The starting design is an antibody Fv for which modelling finds no reliable position on its target, the protein with UniProt accession Q9V1V9.

Starting design: VH: QVQLVQSGAEVKKPGASVKVSCETSGYTFTSYGISWVRQAPGHGLEWMGWISAYNGNTNYAQKLQGRVTMTTDTSTSTAYMELRSLRSDDTAVYYCARDRFWYYGMDVWGQGTLVTVSS VL: DIQMTQSPSSVSASVGDRVTITCRASQGISSWLAWFQHKPGKAPKLLIYAASSLQSGVPSRFSGSGSGTDFTLTISSLQPEDFATYYCQQADSFPYTFGQGTRLEIK

Target: MSFVVIITGIPGVGKSTITRLALQRTKAKFKLINFGDLMFEEAVKAGLVNHRDEMRKLPLEIQRDLQMKVAKKISEMARQQPILLDTHATIKTPHGYLLGLPYEVIKTLNPNFIVIIEATPSEILGRRLRDLKRDRDVETEEQIQRHQDLNRAAAIAYAMHSNALIKIIENHEDKGLEEAVNELVEILDLAVKEYA

In silico complex, binder last:
């Protein structure tokens, strides 16, 4: 049996900080995997790319094949230890949103949980605006909410092809970080029984 | 209908070079790579190398490194394999194959090109 | 280089027989193994990809199994047109490597 937790959230929700802190506190020995990093590693090994910026230029069929290779690799790793999988449920493009994980990939990963890190649109916007090094093209609160809504919809679609539970963790500015970390740790600690 | 058509048989002397072409049709050339495989008389299949049709990246079998060059021409959807400094043990049938890696492998093959190296 | 070892090197069988060919990799290749059929005067033909997936147009009497290092090709009821040499090939990483081949003779 395996234990796989997918974690996702749009930019500005604090996912990276929550993940790092939860991994320090959980009783379970998780391996943190970024799906895109592993895709890049496999693409380099296959001679498909030399640099990361070439990844988005690959034909769609090759990207699908890479996703399947990576999904099978993660599934095999999950037999040995619990996996916390950092990935995008959706990818924003100039022409719309792409779902990040097709059916065959989700079926292969077979996650136990899909964890969505969220915050209010105003909190997200505030965090993005405090980052003075960013481009001036800042999404509105309405656009942020649409992105979070679509991210949830994608998670539901992924859950339909697995027995994964969907868990939404809110990262509120008033002490919400500590609560969010504790909620994630509670989920991660469930893995102890699977690998005891 | 996916089809790979190779250039005709060649007879070469030791020390010469040979360049085999592989013209593809029926699919998007840049969506796949091309592998080259040869079989000497009385021997099994030997993978020679691979080339990406979308960026030209190559990977060659170590024993052929330095003697082989694989190229593509996207305007004609054609792959080429050139083997230099030919020896008698390079006598073989040379195949090209469409290669989609891991999941689908080498799914469509050319008809083969006999290269005979004799003095 | 990942070495692929096939067994047996040849087999003699009758029409209707069940034939099993094995392939062992020198290191783990997950499920990234292909099986090919090669007849004299013809190009090799892909039968099985990803260890167990049947290529389009290949008869259902062919099946593949295995993962990791040990793989099997099975022909459930041998037909006259199945006389050929069979090769396994690892597709996990470059350089690709083939097994030495198994010659199937109908007798």
């Amino acid at each position: 049996m395996s234990f796989v937790v997918i974690i996702t959230g749009i930019p500005g929700v604090g996912k990276s900080t929550i993940t790092r802190l939860a991994l320090q506190r959980t009783k379970a020995k998780f391996k943190l995997i970024n799906f895109g990093d592993l895709m890049f590693e496999e693409a380099v090994k296959a001679g498909l790319v030399n640099h990361r910026d070439e990844m988005r230029k690959l034909p769609l069929e090759i990207q699908r094949d890479l996703q399947m290779k990576v999904a099978k690799k993660i599934s095999e790793m999950a037999r040995q230890q619990p996996i916390l999988l950092d990935t995008h449920a959706t990818i924003k493009t100039p022409h719309g949103y792409l779902l990040g994980l097709p059916y065959e990939v989700i079926k292969t990963l077979n996650p136990n949980f899909i964890v969505i890190i969220e915050a209010t649109p105003s909190e997200i916007l505030g965090r993005r605006l405090r980052d003075l090094k960013r481009d001036r093209d800042v999404e509105t609160e309405e656009q942020i909410q649409r992105h979070q809504d679509l991210n949830r919809a994608a998670a539901i679609a992924y859950a339909m092809h697995s027995n994964a539970l969907i868990k939404i963790i809110e990262n509120h500015e008033d002490k919400g970080l500590e609560e969010a970390v504790n909620e994630l740790v509670e989920i991660l600690d469930l893995a102890v029984k699977e690998y005891a | 209908q996916v089809q790979l058509v190779q250039s005709g048989a060649e007879v070469k002397k030791p020390g010469a070079s040979v360049k085999v072409s592989c013209e593809t049709s029926g699919y998007t050339f840049t969506s796949y790579g091309i592998s080259w495989v040869r079989q000497a008389p009385g021997h099994g299949l030997e993978w020679m190398g691979w080339i990406s049709a979308y960026n030209g990246n190559t990977n060659y079998a170590q024993k052929l490194q330095g003697r082989v060059t694989m190229t593509t021409d996207t305007s004609t959807s054609t792959a080429y394999m050139e083997l230099r400094s030919l020896r008698s043990d390079d006598t073989a049938v040379y195949y090209c194959a469409r290669d989609r890696f891991w999941y689908y492998g080498m799914d469509v093959w050319g008809q083969g090109t006999l290269v005979t190296v004799s003095s | 280089d990942i070495q692929m070892t096939q067994s047996p090197s040849s087999v003699s069988a009758s029409v209707g027989d069940r034939v099993t060919i094995t392939c062992r990799a020198s290191q783990g290749i997950s499920s990234w193994l292909a099986w090919f059929q090669h007849k004299p005067g013809k190009a090799p033909k892909l039968l099985i990809y990803a260890a167990s997936s049947l290529q389009s147009g290949v008869p259902s009497r062919f099946s593949g199994s295995g993962s990791g290092t040990d793989f099997t090709l099975t022909i459930s009821s041998l037909q006259p047109e199945d006389f050929a040499t069979y090769y396994c090939q690892q597709a996990d990483s470059f350089p690709y490597t083939f097994g030495q081949g198994t010659r199937l003779e109908i007798k």

Every structure and binding verdict here is computed, not measured. Numbering is sequential along each chain. Binder residues are marked VH or VL, and unmarked residues are the target's. The parent is the best design so far.

## Variant 1

With no settled contacts to lose, does VH p.Ser31His/p.Trp102Tyr make association less stable?

Result: No, predicted stability is equally poor. Neither new ring yields a dependable pose.

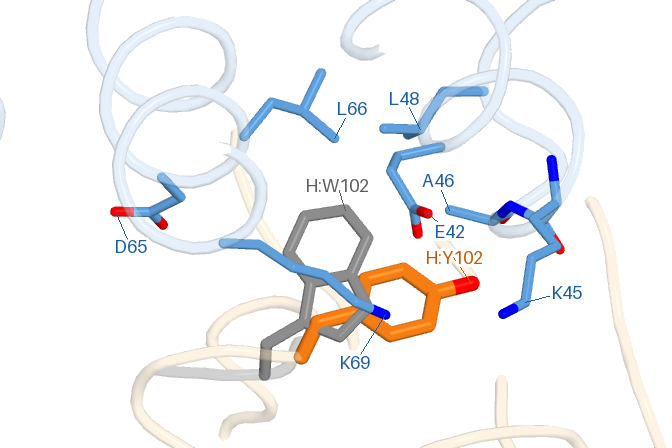
VH p.Trp102Tyr (old side chain gray, new orange) is shown with target Asp65, Leu66 and Lys69 (blue). Throughout, dashed lines are the polar contacts of just the one model drawn; some don't hold up in repeat predictions, and the text doesn't count them.

## Variant 2

Is binding diminished by VH p.Thr30Trp/p.Asn55Tyr?

Result: No, it is predicted to be just as poor. Extra aromatic surface in CDR-H1 and CDR-H2 leaves the placement unresolved.

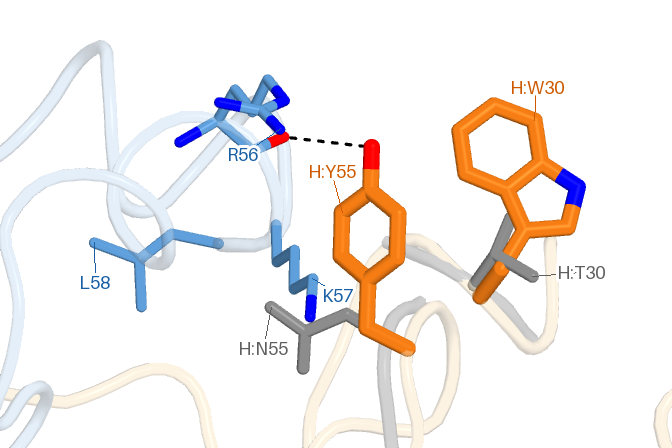
VH p.Thr30Trp/p.Asn55Tyr appears with Arg56, Lys57 and Leu58, the old binder overlaid on the new pose.

## Variant 3

In what direction, if any, does VH p.Trp102Tyr/VL p.Ala91His move binding?

Result: Predicted binding stays put, still without a trustworthy pose. The starting design remains the parent.

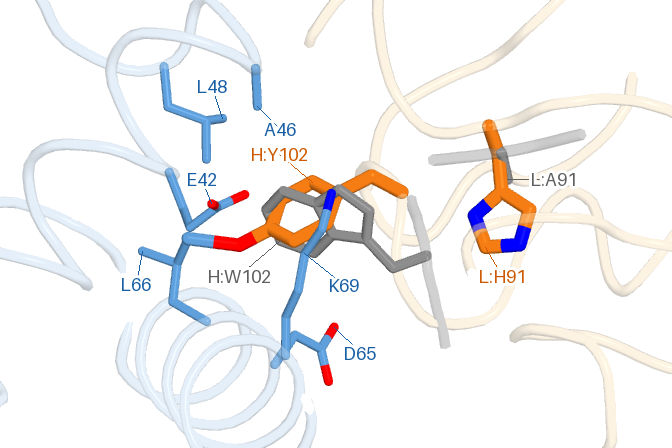
VH p.Trp102Tyr/VL p.Ala91His appears with Asp65, Leu66 and Lys69.

## Variant 4

Is VH p.Trp102Tyr/VL p.Tyr96Trp worse at binding than the parent?

Result: No, it is predicted to be better and becomes the parent. VH Tyr102, in CDR-H3, hydrogen-bonds through its backbone to Asp65 and lies against helical Asp65, Leu66 and Lys69. VL Trp96 makes no lasting contact, but may help indirectly, since VH Tyr102 did not rescue variants 1 or 3.

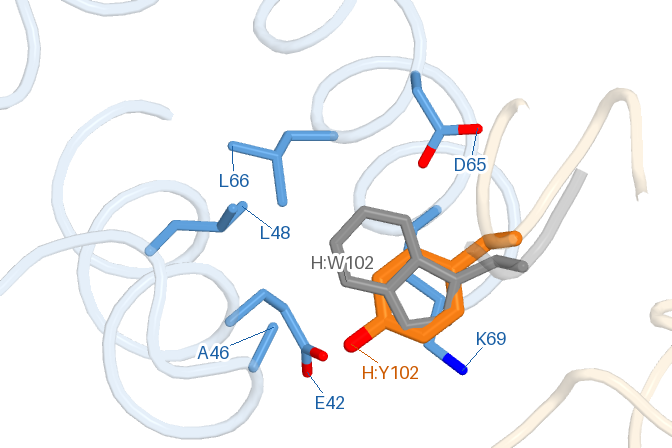
VH p.Trp102Tyr appears with Asp65, Leu66 and Lys69.

## Variant 5

VH Thr30 grazes Pro59. Where does VH p.Thr30Ile/VL p.Trp96Tyr belong: stronger, weaker or unchanged?

Result: Weaker, by prediction, and the pose becomes uncertain. This fits a supporting role for VL Trp96 in this parent, though VH Ile30 could also be responsible.

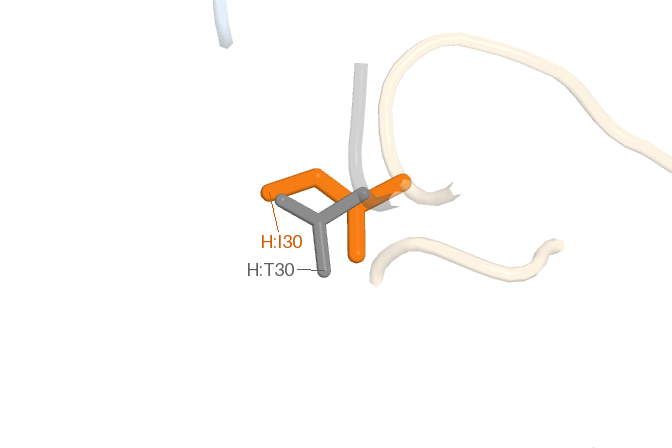
VH p.Thr30Ile appears with no target residue near enough to draw.

## Variant 6

VH Phe101 touches Ala46, Leu48 and Asp65, while VH Gly33 and VL Trp96 lack steady partners. Is VH p.Gly33Leu/p.Phe101Leu/VL p.Trp96Tyr a better or worse candidate to order?

Result: Far better in predicted binding, so it becomes the parent. VH Leu33 meets Leu48 and Ile62, VH Leu101 meets Asp65 and Leu66, and VL Tyr96 stays unengaged. VH Trp50 gains Ala46 and Gly47, and VH Asn57 replaces VH Asn55 in bonding to Leu48's backbone. The leucines plausibly fit this hydrophobic patch better, though no mutation is isolated.

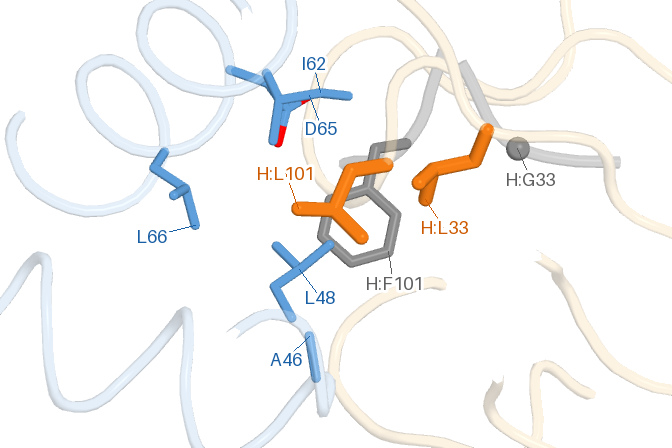
VH p.Gly33Leu/p.Phe101Leu appears with Leu48, Ile62, Asp65 and Leu66.

## Variant 7

VL Phe94 rests on Ala46. Does VH p.Leu33Gly/p.Leu101Phe/VL p.Phe94Trp destabilize association?

Result: Yes, predicted stability falls sharply and no reliable pose remains. Losing both leucines may suffice, so VL Trp94 cannot be judged.

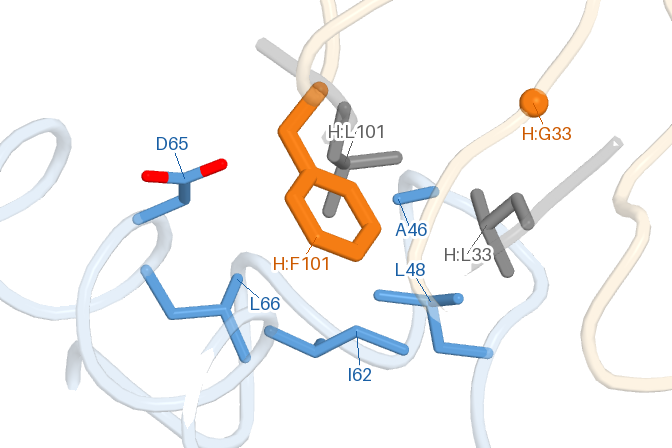
VH p.Leu33Gly/p.Leu101Phe appears with Leu48, Ile62 and Leu66.

## Variant 8

VH Arg100 forms a salt bridge with Glu61. Is binding diminished by VH p.Leu33Gly/p.Arg100Lys/p.Leu101Phe?

Result: Yes, greatly in the prediction, leaving the placement doubtful. Lysine keeps the positive charge, so the missing leucines seem the likelier cause.

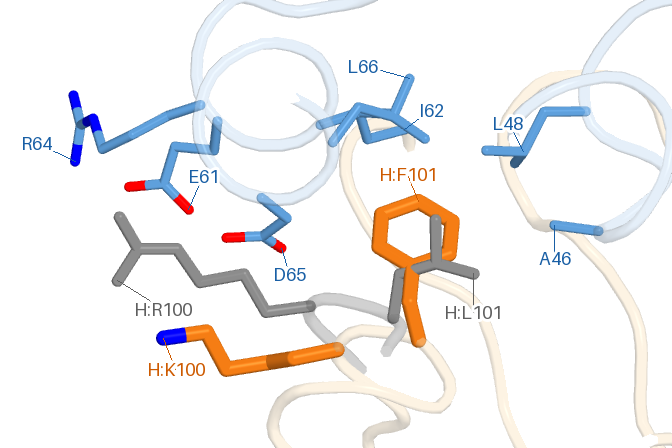
VH p.Arg100Lys/p.Leu101Phe appears with Glu61, Arg64 and Asp65.

## Variant 9

VH Tyr104 touches Asp65 and Met68, its backbone bonding to Asp65. Which way does VH p.Leu33Gly/p.Leu101Phe/p.Tyr104Trp move binding?

Result: Predicted binding moves steeply downward, without a settled pose. The two reversions mask any effect of the larger ring.

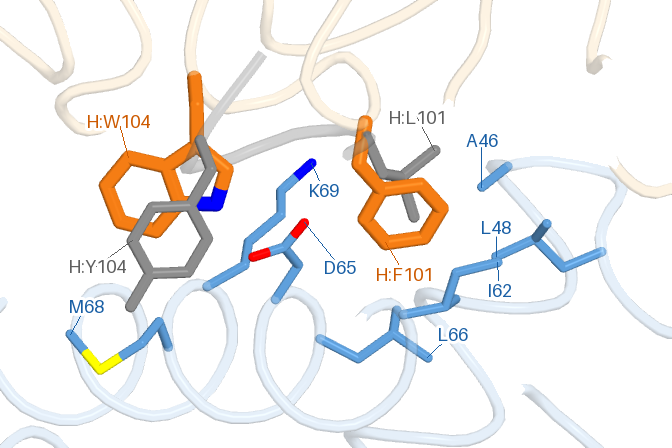
VH p.Leu101Phe/p.Tyr104Trp appears with Asp65, Leu66 and Met68.

## Variant 10

VH Leu33 and VH Leu101 together cover Leu48, Ile62, Asp65 and Leu66. Is VH p.Leu33Gly/p.Leu101Ile worse than the parent?

Result: Yes, modelled binding is far worse and the pose unreliable. Isoleucine is similarly hydrophobic, but may branch unsuitably or fail to offset the side chain lost at VH 33.

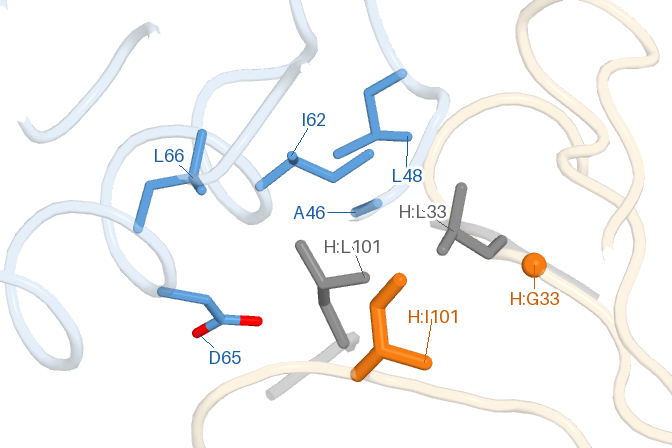
VH p.Leu33Gly/p.Leu101Ile appears with Leu48, Ile62 and Leu66.

## Variant 11

At those same contacts, does VH p.Leu33Gly/p.Leu101Tyr give a stronger, weaker or unchanged binder?

Result: A far weaker predicted binder, with no dependable placement. Like phenylalanine, tyrosine apparently cannot stand in for the leucine pair.

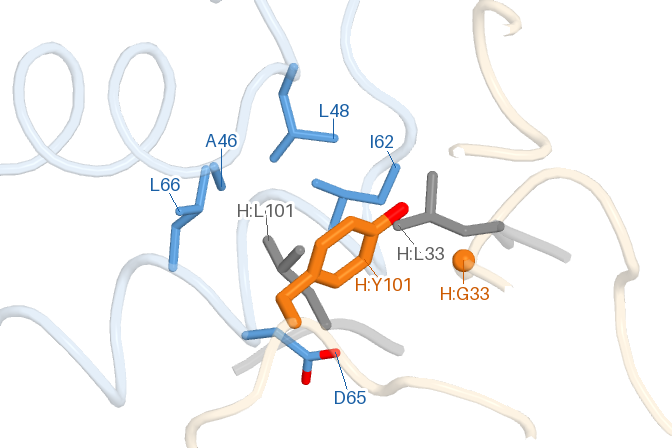
VH p.Leu33Gly/p.Leu101Tyr appears with Leu48, Ile62 and Leu66.

## Variant 12

VH Asn55 brushes Leu48, while VH Ser52 and VL Tyr96 lack lasting contacts. Is VH p.Ser52Thr/p.Asn55Ser/VL p.Tyr96Trp better or worse to order?

Result: Predicted binding is slightly better, and all three mutations carry forward. Only VH Thr52 reaches the target, skimming Leu48. VH Ser31 gains Glu61 and VH Tyr102 bonds to Ala46's backbone, while VH Trp50 loses Ala46 and VH Asn57 its Leu48 bond. These trades offer no clear explanation.

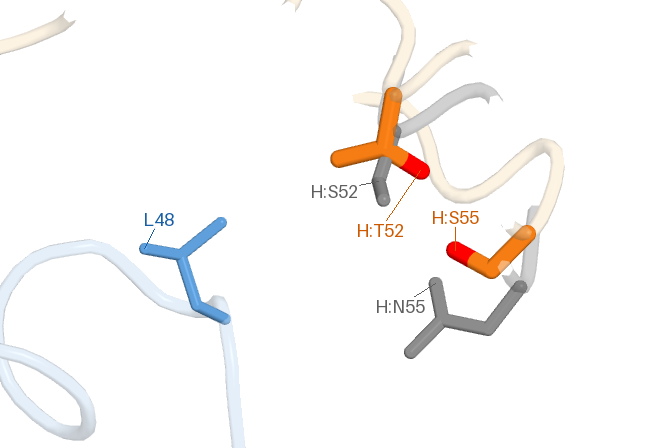
VH p.Ser52Thr/p.Asn55Ser appears with Leu48.

## Variant 13

VH Thr52 skims Leu48, VH Tyr54 rests on Leu58 and Pro59, and VL Ala91 grazes Lys69. Does VH p.Thr52Val/p.Tyr54Phe/VL p.Ala91Ser make association less stable?

Result: No, computed stability is similar, and the parent stays. VH Val52 grazes Leu48 and Pro59, VH Phe54 grazes Lys57 and Pro59, and VL Ser91 grazes Lys69. Such light contacts probably tolerate exchanging hydroxyl groups.

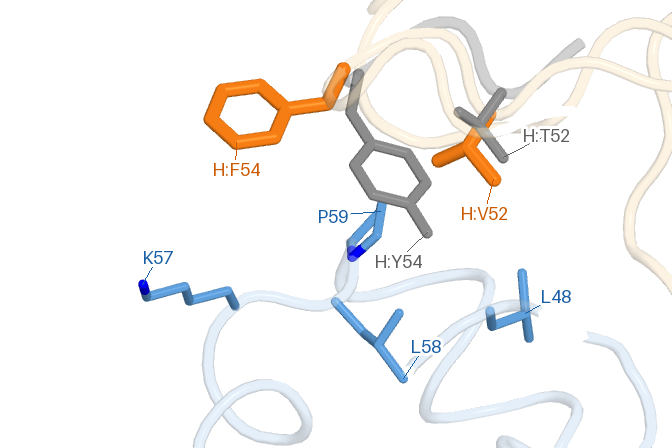
VH p.Thr52Val/p.Tyr54Phe appears with Leu48, Lys57, Leu58 and Pro59.

## Variant 14

VH Asn59 just reaches Ala46. Is binding diminished by VH p.Asn59Lys?

Result: No, predicted binding is about the same, and the parent stays. The lysine also just reaches Ala46. New packing by VH Tyr102 and VH Tyr103 may offset losses including the salt bridge from VL Asp92 to Lys69.

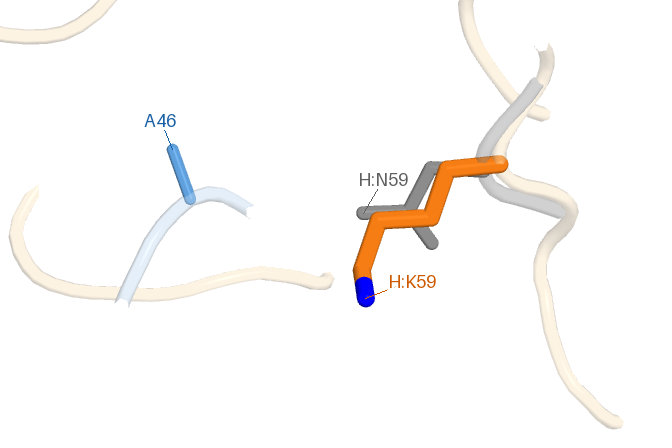
VH p.Asn59Lys appears with Ala46.

## Variant 15

VH Ser55 has no steady partner, and VL Ser31 brushes Lys72 and Glu76. Which way does VH p.Ser55Asn/VL p.Ser31Tyr move binding?

Result: Upward in the prediction, making this the parent. VL Tyr31 lies against Lys72, VL Trp32 gains Met68, and VH Asn57 regains its Leu48 bond. Since VH Asn55 stays unengaged, ring packing along lysine's aliphatic stem is the likelier, though unisolated, cause.

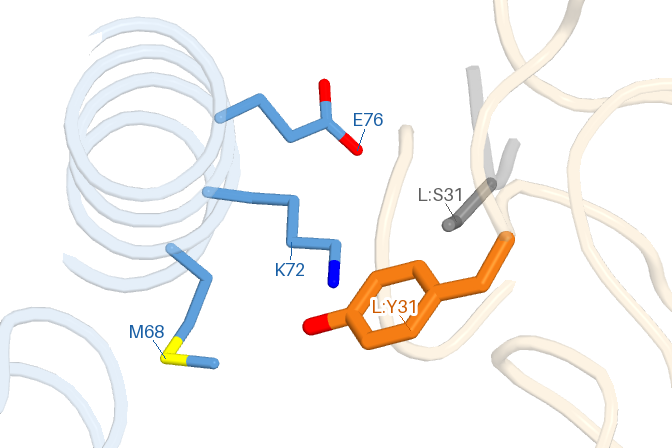
VL p.Ser31Tyr appears with Met68, Lys72 and Glu76.

## Variant 16

VH Tyr54 sits on Leu58 and Pro59. Is VH p.Tyr54Phe worse than the parent?

Result: No, predicted binding is comparable, and the parent stays. The ring now meets Lys57 and Pro59, while VH Tyr104 loses its backbone bond to Asp65. The hydroxyl at VH 54 seems dispensable.

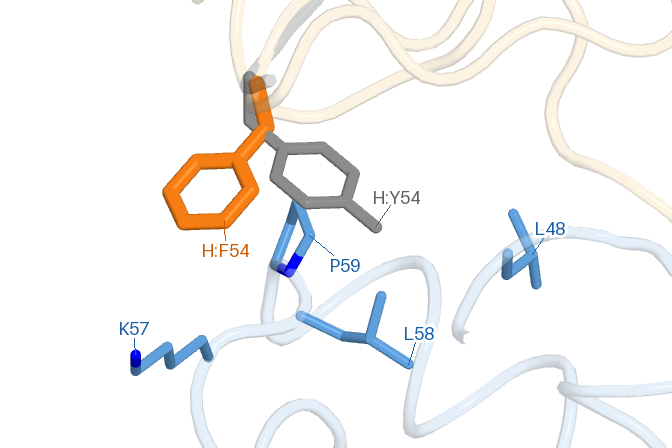
VH p.Tyr54Phe appears with Lys57, Leu58 and Pro59.

## Variant 17

VH Ser31 grazes Pro59, Glu61 and Ile62, and VL Tyr31 lies against Lys72. Is VH p.Ser31Thr/VL p.Tyr31Ser stronger, weaker or unchanged?

Result: Weaker by prediction, so the parent stays. VL Ser31 hydrogen-bonds to Glu76 and VH Thr31 presses on Glu61, but VH Arg100 loses its Glu61 salt bridge and VH Asn57 its Leu48 bond. These losses or the missing ring could explain the drop.

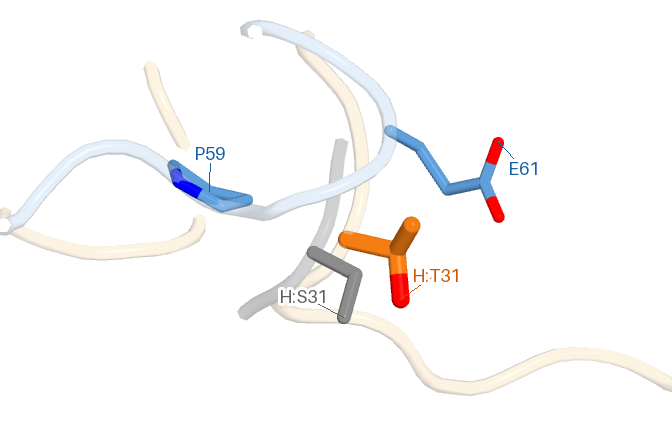
VH p.Ser31Thr appears with Pro59 and Glu61.

## The resulting design

Variant 15 is the overall best, predicted to bind far better than the start, with a confidently modelled interface. It carries VH p.Gly33Leu/p.Ser52Thr/p.Phe101Leu/p.Trp102Tyr and VL p.Ser31Tyr/p.Tyr96Trp.

Final design: VH: QVQLVQSGAEVKKPGASVKVSCETSGYTFTSYLISWVRQAPGHGLEWMGWITAYNGNTNYAQKLQGRVTMTTDTSTSTAYMELRSLRSDDTAVYYCARDRLYYYGMDVWGQGTLVTVSS VL: DIQMTQSPSSVSASVGDRVTITCRASQGISYWLAWFQHKPGKAPKLLIYAASSLQSGVPSRFSGSGSGTDFTLTISSLQPEDFATYYCQQADSFPWTFGQGTRLEIK

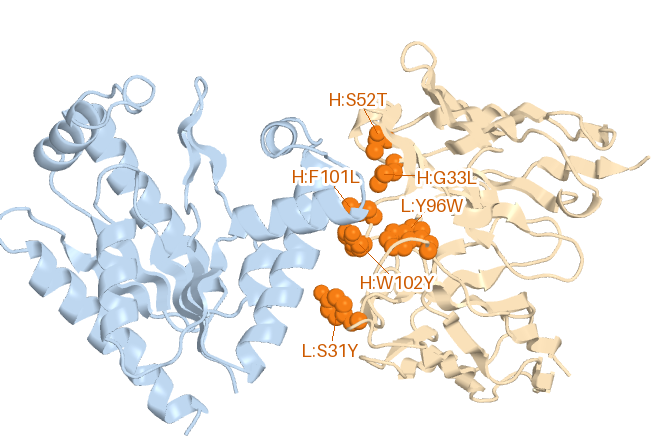
The whole complex shows the target in pale blue, the binder in pale orange and side chains changed from the start as orange spheres.

The predictions most clearly favor paired leucines at VH 33 and VH 101, facing hydrophobic Ile62 and Leu66. They also favor aromatics along that helix: VH Tyr102 on Leu66 and Lys69, and VL Tyr31 on Lys72. At VH 54, tyrosine or phenylalanine serves against Pro59.

The favored model has further contacts whose individual worth is unproven. The backbone of VH 102–104 hydrogen-bonds to Asp65, VH Arg100 pairs with Glu61, and VL Asp92 pairs with Lys69. VL Trp32 covers Met68, Lys69 and Lys72, while VH Trp50, VH Asn57 and VL Phe94 hold the Ala46–Leu48 stretch.

The predictions argue against combining glycine at VH 33 with phenylalanine, tyrosine or isoleucine at VH 101, and against changes that give up both the ring on Lys72 and the salt bridge to Glu61.